# Side-chain swaps in an antibody Fv against a Providencia HTH domain-containing protein

Target sequence: MLPTNRKYDRMAMRLSALITRLMAGESLVLSCLAQEFNVSERTLQRDLRERLAYLGVEGRQGCYRLPINTLKAYRDKKMFLPL

Starting Fv: VH: QVQLQQSGAELVRPGTSVKISCKASGYTLTDLKIGWVKQRPGHGLEWIGDIRLKSGSTNYNEKFKGKATLTADTSSSTAYMQLSSLTSEDSAVYFCATTENDELYWGQGTTLTVSS VL: DIQMTQSSSSFSVSLGDRTTITCKASEDIQDFLAWFQQKPGNAPRLLISGASTLRTGVPSRFSGSGSGKDYTLSITSLQTEDVATYYCQQYAYKPWTFGGGTKLEIK

A model of the two together, with the target as the first chain:
Amino acid sequence: MLPTNRKYDRMAMRLSALITRLMAGESLVLSCLAQEFNVSERTLQRDLRERLAYLGVEGRQGCYRLPINTLKAYRDKKMFLPL
Amino acid sequence: QVQLQQSGAELVRPGTSVKISCKASGYTLTDLKIGWVKQRPGHGLEWIGDIRLKSGSTNYNEKFKGKATLTADTSSSTAYMQLSSLTSEDSAVYFCATTENDELYWGQGTTLTVSS
Amino acid sequence: DIQMTQSSSSFSVSLGDRTTITCKASEDIQDFLAWFQQKPGNAPRLLISGASTLRTGVPSRFSGSGSGKDYTLSITSLQTEDVATYYCQQYAYKPWTFGGGTKLEIK
């Protein structure tokens, strides 16, 4: 992906990364993502709870993931591995 | 098929630092995630953290912040873990691990002995 | 952090017998639970993921069950090659945490 300085392009790239990781079964840590994307944790909470609300992301102690039943609806559960 | 090759065993003194490598090969993902696990003799397993080889994105177990620093060299497909201010509690076998195509792959382990 | 407790640190079982190993999480981990087998000098081997999904190449005498906070690894018709230490691990929420391990020995 080409780098960009435009606000909308940065948001699109960030949202794409979040979706890709969530669909892979990852547990997302807000503090680490805030550092990675150079945005506030509040911005990431808005991403997950508002912009991506249709995914039904669940959060606990700054960690967010798709619930197991949501992941099963999209993919074979054999594909969701530890580590 | 993915292979993870770790650097060799280390014997070091307390208070020093060591850097353990994990070289990945045979993977197809663009941004492979490498996890690190500590195993002390008789004490089970502890997750240290993980790092993505291309983006460099890290996650740390809070217990290991300040002890472990994860870095990556994208061009050599190698993840590194630096352990600082070594004590006898850091003597352990350290494994790297990754997932691709519904399979989990492990490095062979790196034994670290911290001896005064 | 989510604590993972394996109540038994070791036990001895006769060849051909059935045994179970339990793992209790301090919080609901929504079936994001793995079972590993480890023999001395080797990396852990993933047996079961998603609480009950048997991994490719793992003998069918291994099975996993449970939900919420309580999970079980079952081994039927125990074989000599099943002598190992067994660990559970949760991967619902970081940091990932492991049980203390259960060492299985043959009488």

The site on this Providencia protein spans helical residues including R21, C32 and E36, strand residues around R60 and R65, a loop bearing E26 and S27, and the C-terminal tail, K77 to L83. Antibody residues are marked VH or VL and numbered sequentially along each chain. All structures and binding effects come from calculation rather than experiment. Each trial is compared with the current lead, initially the starting Fv.

## Trial 1: VL L54I/Y93F

VL L54I/Y93F leaves predicted binding about the same and is not kept. VL 54 makes no steady contact either way. In CDR-L3, phenylalanine lies against target R60, C63 and R65 just as tyrosine does, suggesting that the hydroxyl is dispensable.

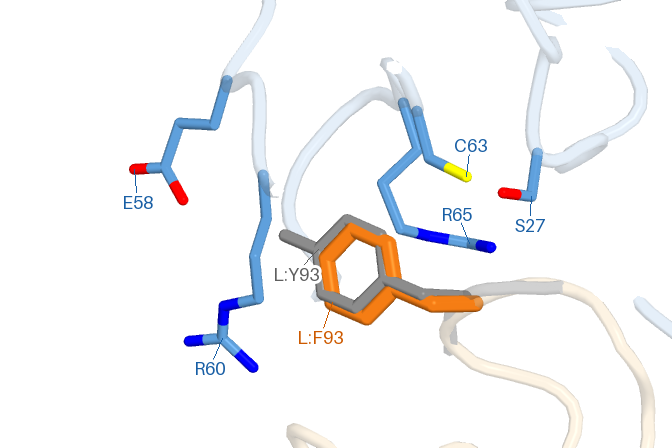
VL Y93F near target R60, C63 and R65, with the old side chain gray, the new one orange and target residues blue. The close-ups each come from a single predicted structure, whose polar contacts are dashed; the text counts only contacts that most of the models share.

## Trial 2: VL F32R/K94T

VL F32R/K94T is predicted to weaken binding and is dropped. In the lead, VL F32 of CDR-L1 rests on target R65, I68 and L71, and VL K94 on target V29. The variant cannot be placed reliably, but arginine plausibly suits a hydrophobic patch beside another arginine poorly.

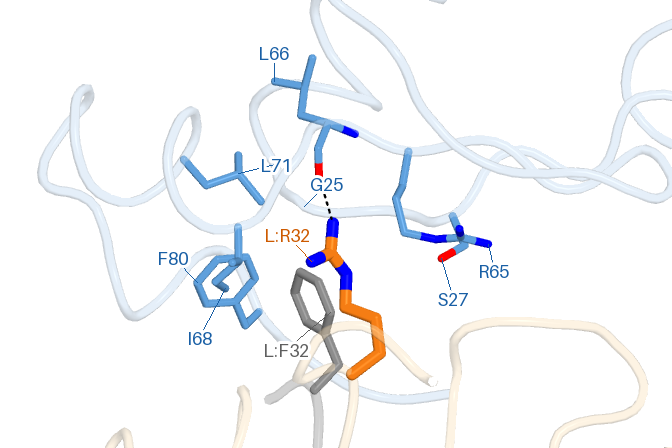
VL F32R with target R65, I68 and L71.

## Trial 3: VH S57H and VL R55D

The calculation disfavors VH S57H with VL R55D, so the lead stands. The swaps replace a CDR-H2 serine that hydrogen-bonds to target E36 and a CDR-L2 arginine that bonds to the backbone of target K78. No dependable model of the complex emerges to show which matters.

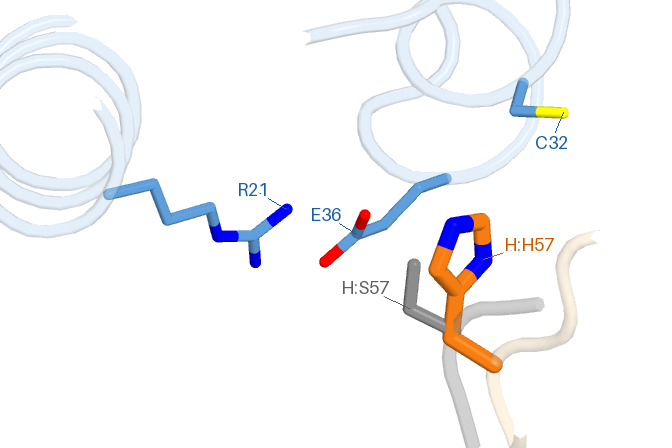
VH S57H with target R21, C32 and E36.

## Trial 4: VL A92T/W96I

VL A92T/W96I is predicted to bind much more tightly and becomes the current lead. Both swaps lie in CDR-L3. VL T92 keeps the backbone hydrogen bond to target R65, VL I96 keeps the packing on target L83, and both give up contact with target S27. Meanwhile VH K33 and VL K94 gain salt bridges to target E26. Removing the bulky tryptophan may let these lysines approach, although neither swap is tested alone.

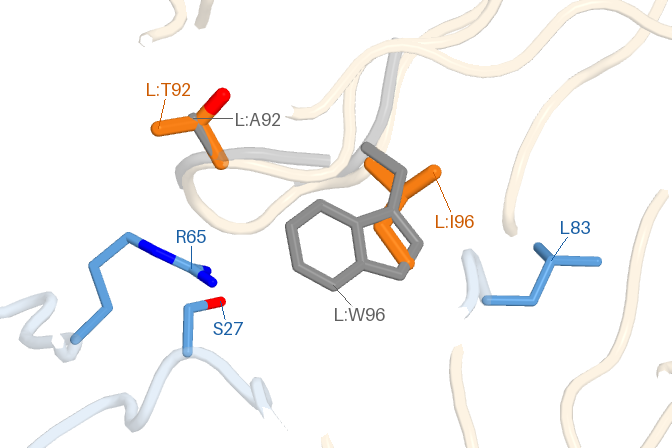
VL A92T/W96I with target S27, R65 and L83.

## Trial 5: VL T92A/Y93I

VL T92A/Y93I is strongly disfavored by the calculation and is discarded. VL A92 regains its backbone bond to target S27, but VL I93 touches only target R60 and C63, losing R65. A branched side chain probably covers this strand surface less well than a flat ring, though undoing the threonine may also cost something.

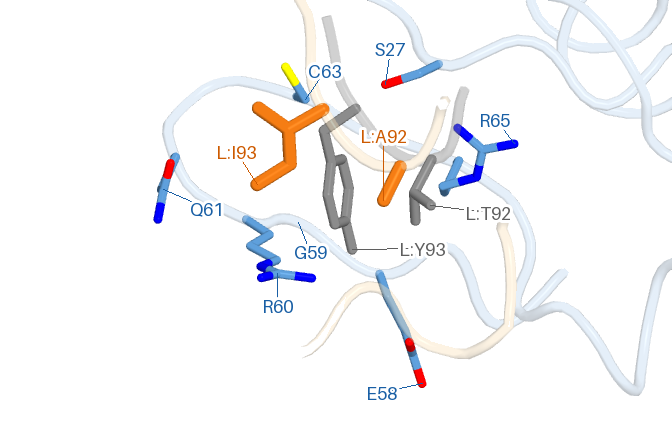
VL T92A/Y93I with target S27, R60, C63 and R65.

## Trial 6: VH S57L and VL Y93H

With VH S57L and VL Y93H, predicted binding is far weaker, and neither is retained. Leucine cannot reproduce the serine's side-chain hydrogen bond to target E36, and histidine offers target R60, C63 and R65 a smaller, more polar ring. These explanations are tentative because the variant's placement is uncertain.

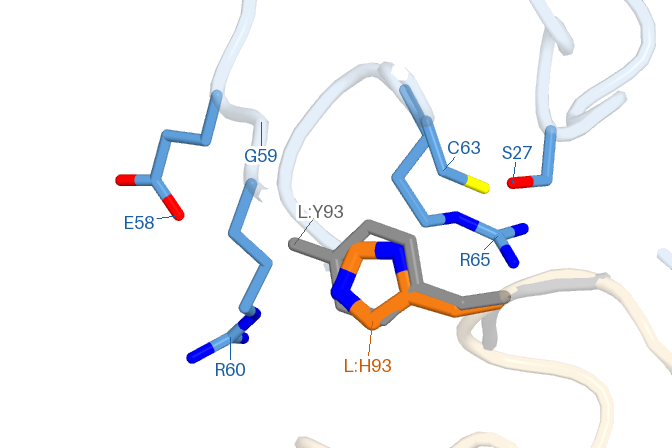
VL Y93H with target R60, C63 and R65.

## Trial 7: VL A34Y/Y91H

VL A34Y/Y91H is predicted to strengthen binding and is carried forward. Where alanine touches only target P82, VL Y34 also packs on target M79 and hydrogen-bonds to the backbone of target M79 and F80. VL H91 trades the tyrosine's packing and its bond to target F80 for hydrogen bonds to target S27 and the L81 backbone. The swaps may be complementary, one ring arriving beside the tail as another shrinks.

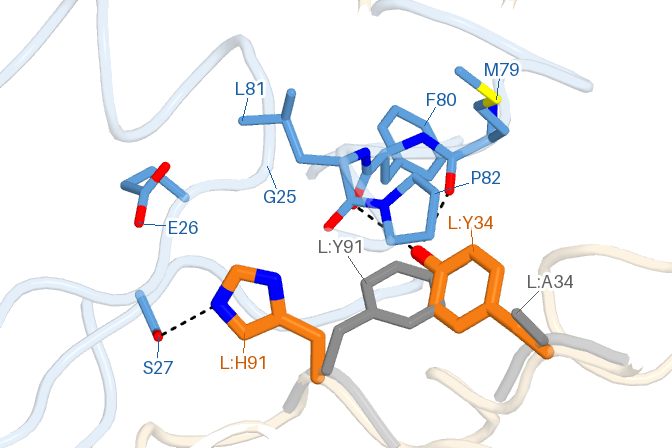
VL A34Y/Y91H with target S27 and M79 to P82.

## Trial 8: VL Q30T/R55Y

The calculation favors VL Q30T/R55Y, which becomes the current lead. VL 30 only grazes the target before and after. VL Y55 packs on target M79, as the arginine does, while VL L46 gains contact with that methionine and VH D102 forms a salt bridge to target R75. A neutral ring may suit this lysine-flanked stretch better than a positive charge.

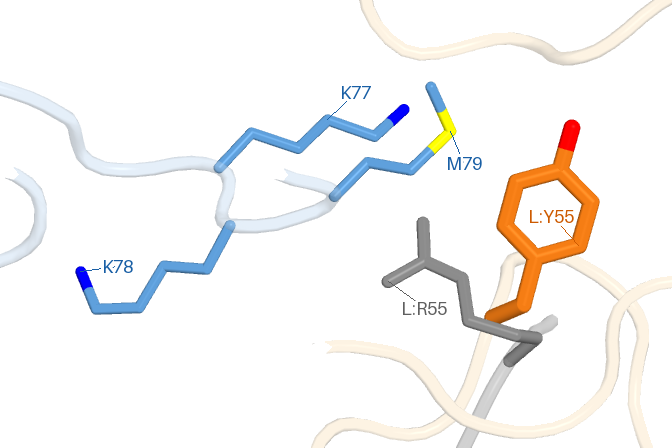
VL R55Y with target K77, K78 and M79.

## Trial 9: VH L104N and VL T92S

Predicted binding is essentially unchanged by VH L104N with VL T92S, and the lead stays. In CDR-H3, asparagine contacts target M79 as leucine does. VL S92 adds a side-chain hydrogen bond to target R65, but VL H91 loses its backbone bond there, so gains and losses may cancel.

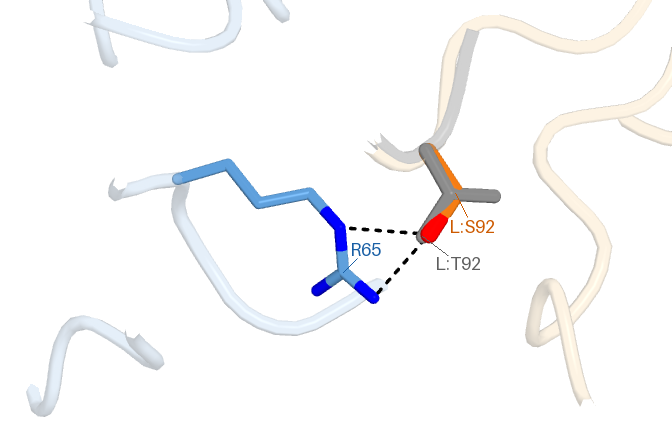
VL T92S with target R65.

## Trial 10: VH R52G and VL F32A

VH R52G with VL F32A is predicted to bind more weakly and is set aside. Glycine removes a like-charge pairing with target R21, but also the packing against it. Alanine gives up target R65, P67, I68 and L71, merely brushing R75. The Fv shifts and VH K33 loses its salt bridge to target E26, suggesting that the removed side chains help hold the orientation.

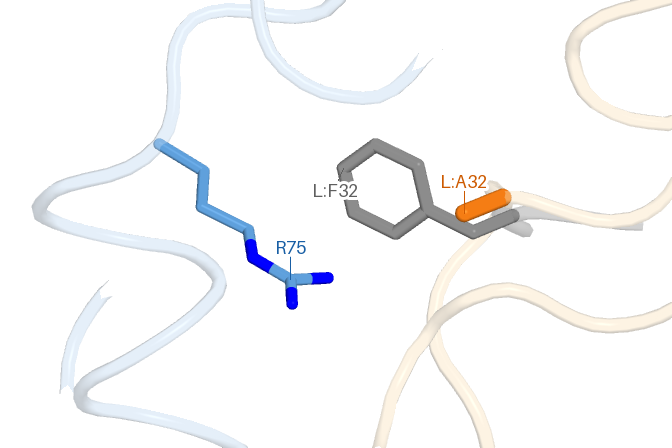
VL F32A with target R75, the old binder being overlaid on the new pose.

## Trial 11: VH T99L and VL Y34V

VH T99L with VL Y34V is predicted to weaken binding sharply and is not adopted. VH L99 in CDR-H3 keeps contact with target L81 but loses M79. VL V34 cannot make the tyrosine's hydrogen bond to the target F80 backbone and scarcely reaches P82. Both changes probably loosen the hold on the tail.

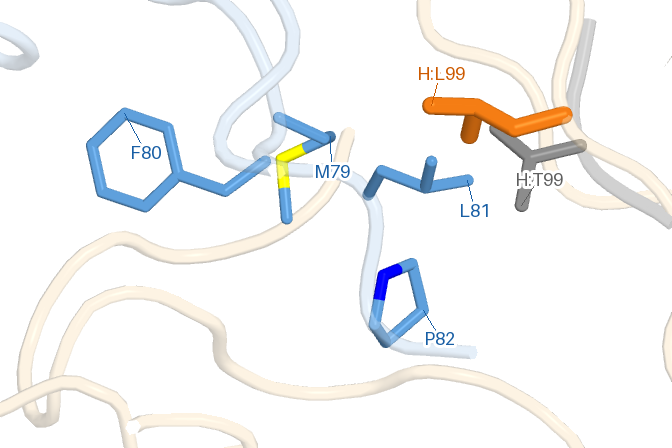
VH T99L with target M79 to P82.

## Trial 12: VH R52Y and VL S49W

VH R52Y with VL S49W is favored by the calculation and takes over as the current lead. VH Y52 still packs on target R21, now without like-charge repulsion, and hydrogen-bonds to target E26. In the framework, VL W49 extends the serine's contact with target M79 across K77 to F80, its broad ring apparently suiting these long side chains. Either swap could account for the gain.

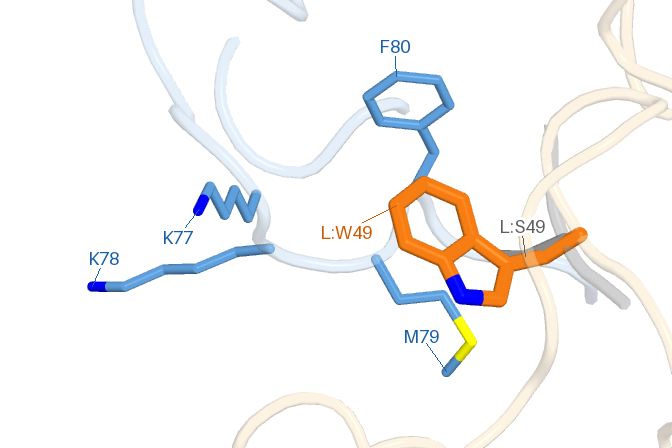
VL S49W with target K77 to F80.

## Trial 13: VL Y34A/W49S

VL Y34A/W49S is predicted to weaken binding, so the lead keeps both rings. VL A34 loses the hydrogen bonds to the backbone of target F80 and L81, and VL S49 touches only target M79. This reversal supports the value of the aromatic pair without separating its members.

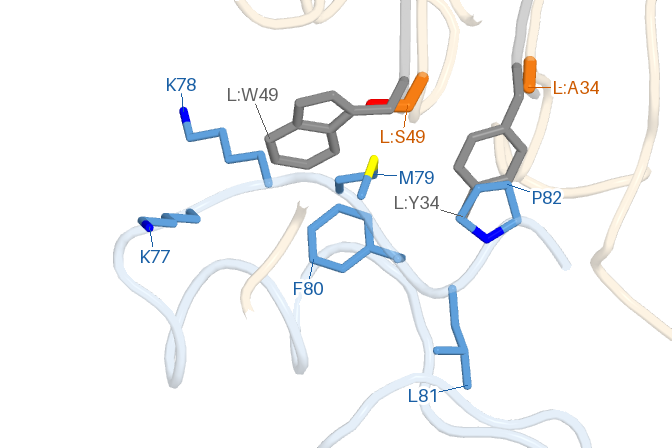
VL Y34A/W49S with target K77 to P82.

## Trial 14: VL H91R/I96Y

The calculation strongly disfavors VL H91R/I96Y, and it is dropped. VL H91 links target E26 and S27 with the backbone of L81 and P82, whereas arginine engages only target L83. VL Y96 exchanges packing on that leucine for a bond to the target S27 backbone. The Fv moves, perhaps because the larger side chains crowd the center of the interface.

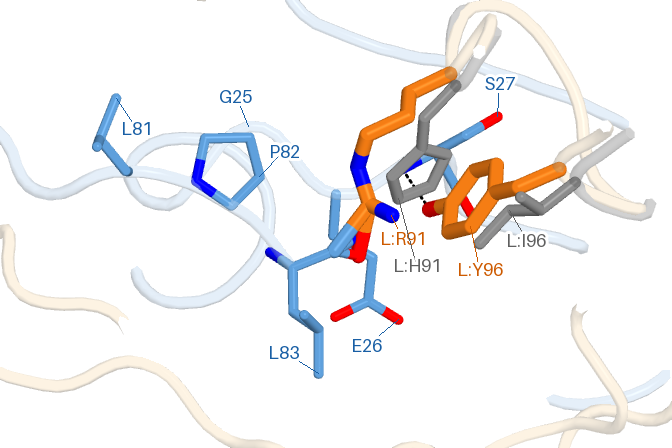
VL H91R/I96Y with target E26, S27 and L81 to L83.

## Trial 15: VL F32Q/Q89F

VL F32Q/Q89F is predicted to bind far more weakly and is not kept. It removes the ring resting on target R65, P67, I68, L71 and F80, along with the glutamine that hydrogen-bonds to the target P82 backbone. No reliable pose results, though each new side chain seems chemically mismatched to its surroundings.

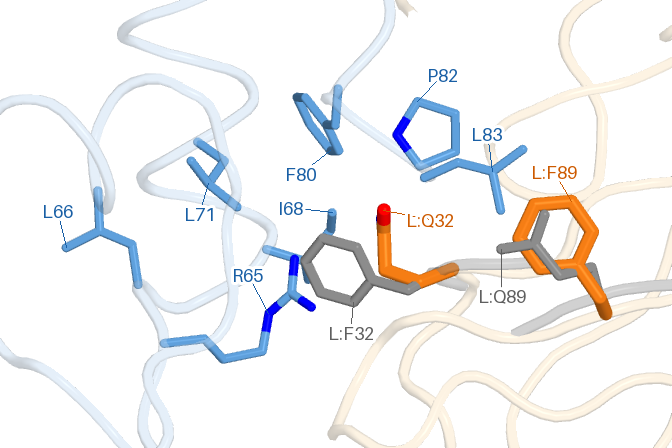
VL F32Q/Q89F with target R65, I68, L71, F80 and P82.

## Trial 16: VH T99N and VL Y93D

VH T99N with VL Y93D is heavily disfavored by the calculation, leaving the lead unchanged. VH N99 adds packing on target P82 and a hydrogen bond to the L83 backbone. VL D93 forms a salt bridge to target R60 but loses the tyrosine's contacts with G59, Y64 and R65. The new polar bonds apparently cannot replace the ring's coverage.

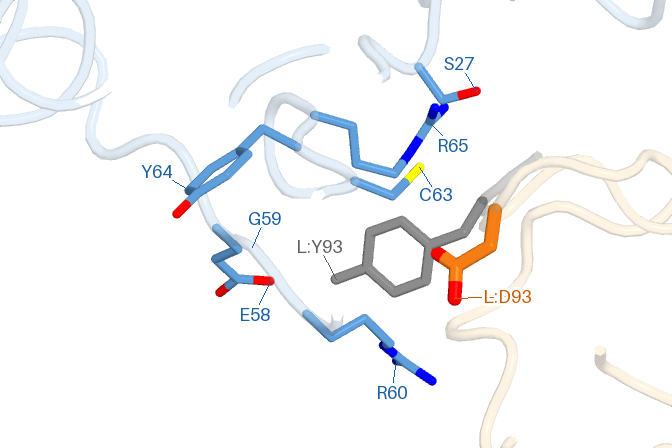
VL Y93D with target G59, R60 and C63 to R65.

## The final design and what the target wants

The best design overall comes from trial 12 and carries VH R52Y and VL Q30T/A34Y/S49W/R55Y/Y91H/A92T/W96I. It is predicted to bind much more tightly than the starting Fv, with a confidently modelled interface.

Final Fv: VH: QVQLQQSGAELVRPGTSVKISCKASGYTLTDLKIGWVKQRPGHGLEWIGDIYLKSGSTNYNEKFKGKATLTADTSSSTAYMQLSSLTSEDSAVYFCATTENDELYWGQGTTLTVSS VL: DIQMTQSSSSFSVSLGDRTTITCKASEDITDFLYWFQQKPGNAPRLLIWGASTLYTGVPSRFSGSGSGKDYTLSITSLQTEDVATYYCQQHTYKPITFGGGTKLEIK

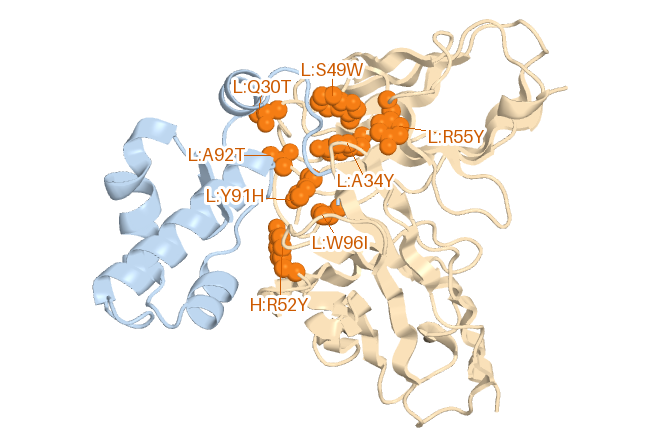
The final complex, with the target pale blue, the binder pale orange and side chains that differ from the start shown as orange spheres.

The predictions favor enclosing the target's tail with aromatic residues at VL 34, 49 and 55, while VL Y34, Q89 and H91 hydrogen-bond to its backbone. They also favor phenylalanine at VL 32 against the hydrophobic patch around target I68 and L71, and tyrosine or phenylalanine at VL 93 over target R60, C63 and R65.

Moderate size appears best at the center, with histidine at VL 91 and isoleucine at VL 96, alongside threonine or serine at VL 92. Target E26 pairs with lysines at VH 33 and VL 94, while tyrosine at VH 52 and serine at VH 57 suit the helical surface around target R21 and E36.

The calculations argue against small or polar replacements for the rings at VL 32 and 93, shrinking VL 34, enlarging VL 91 and 96 together, and adding bulk at VH 57. Because every trial pairs two swaps, these preferences for individual positions remain inferences.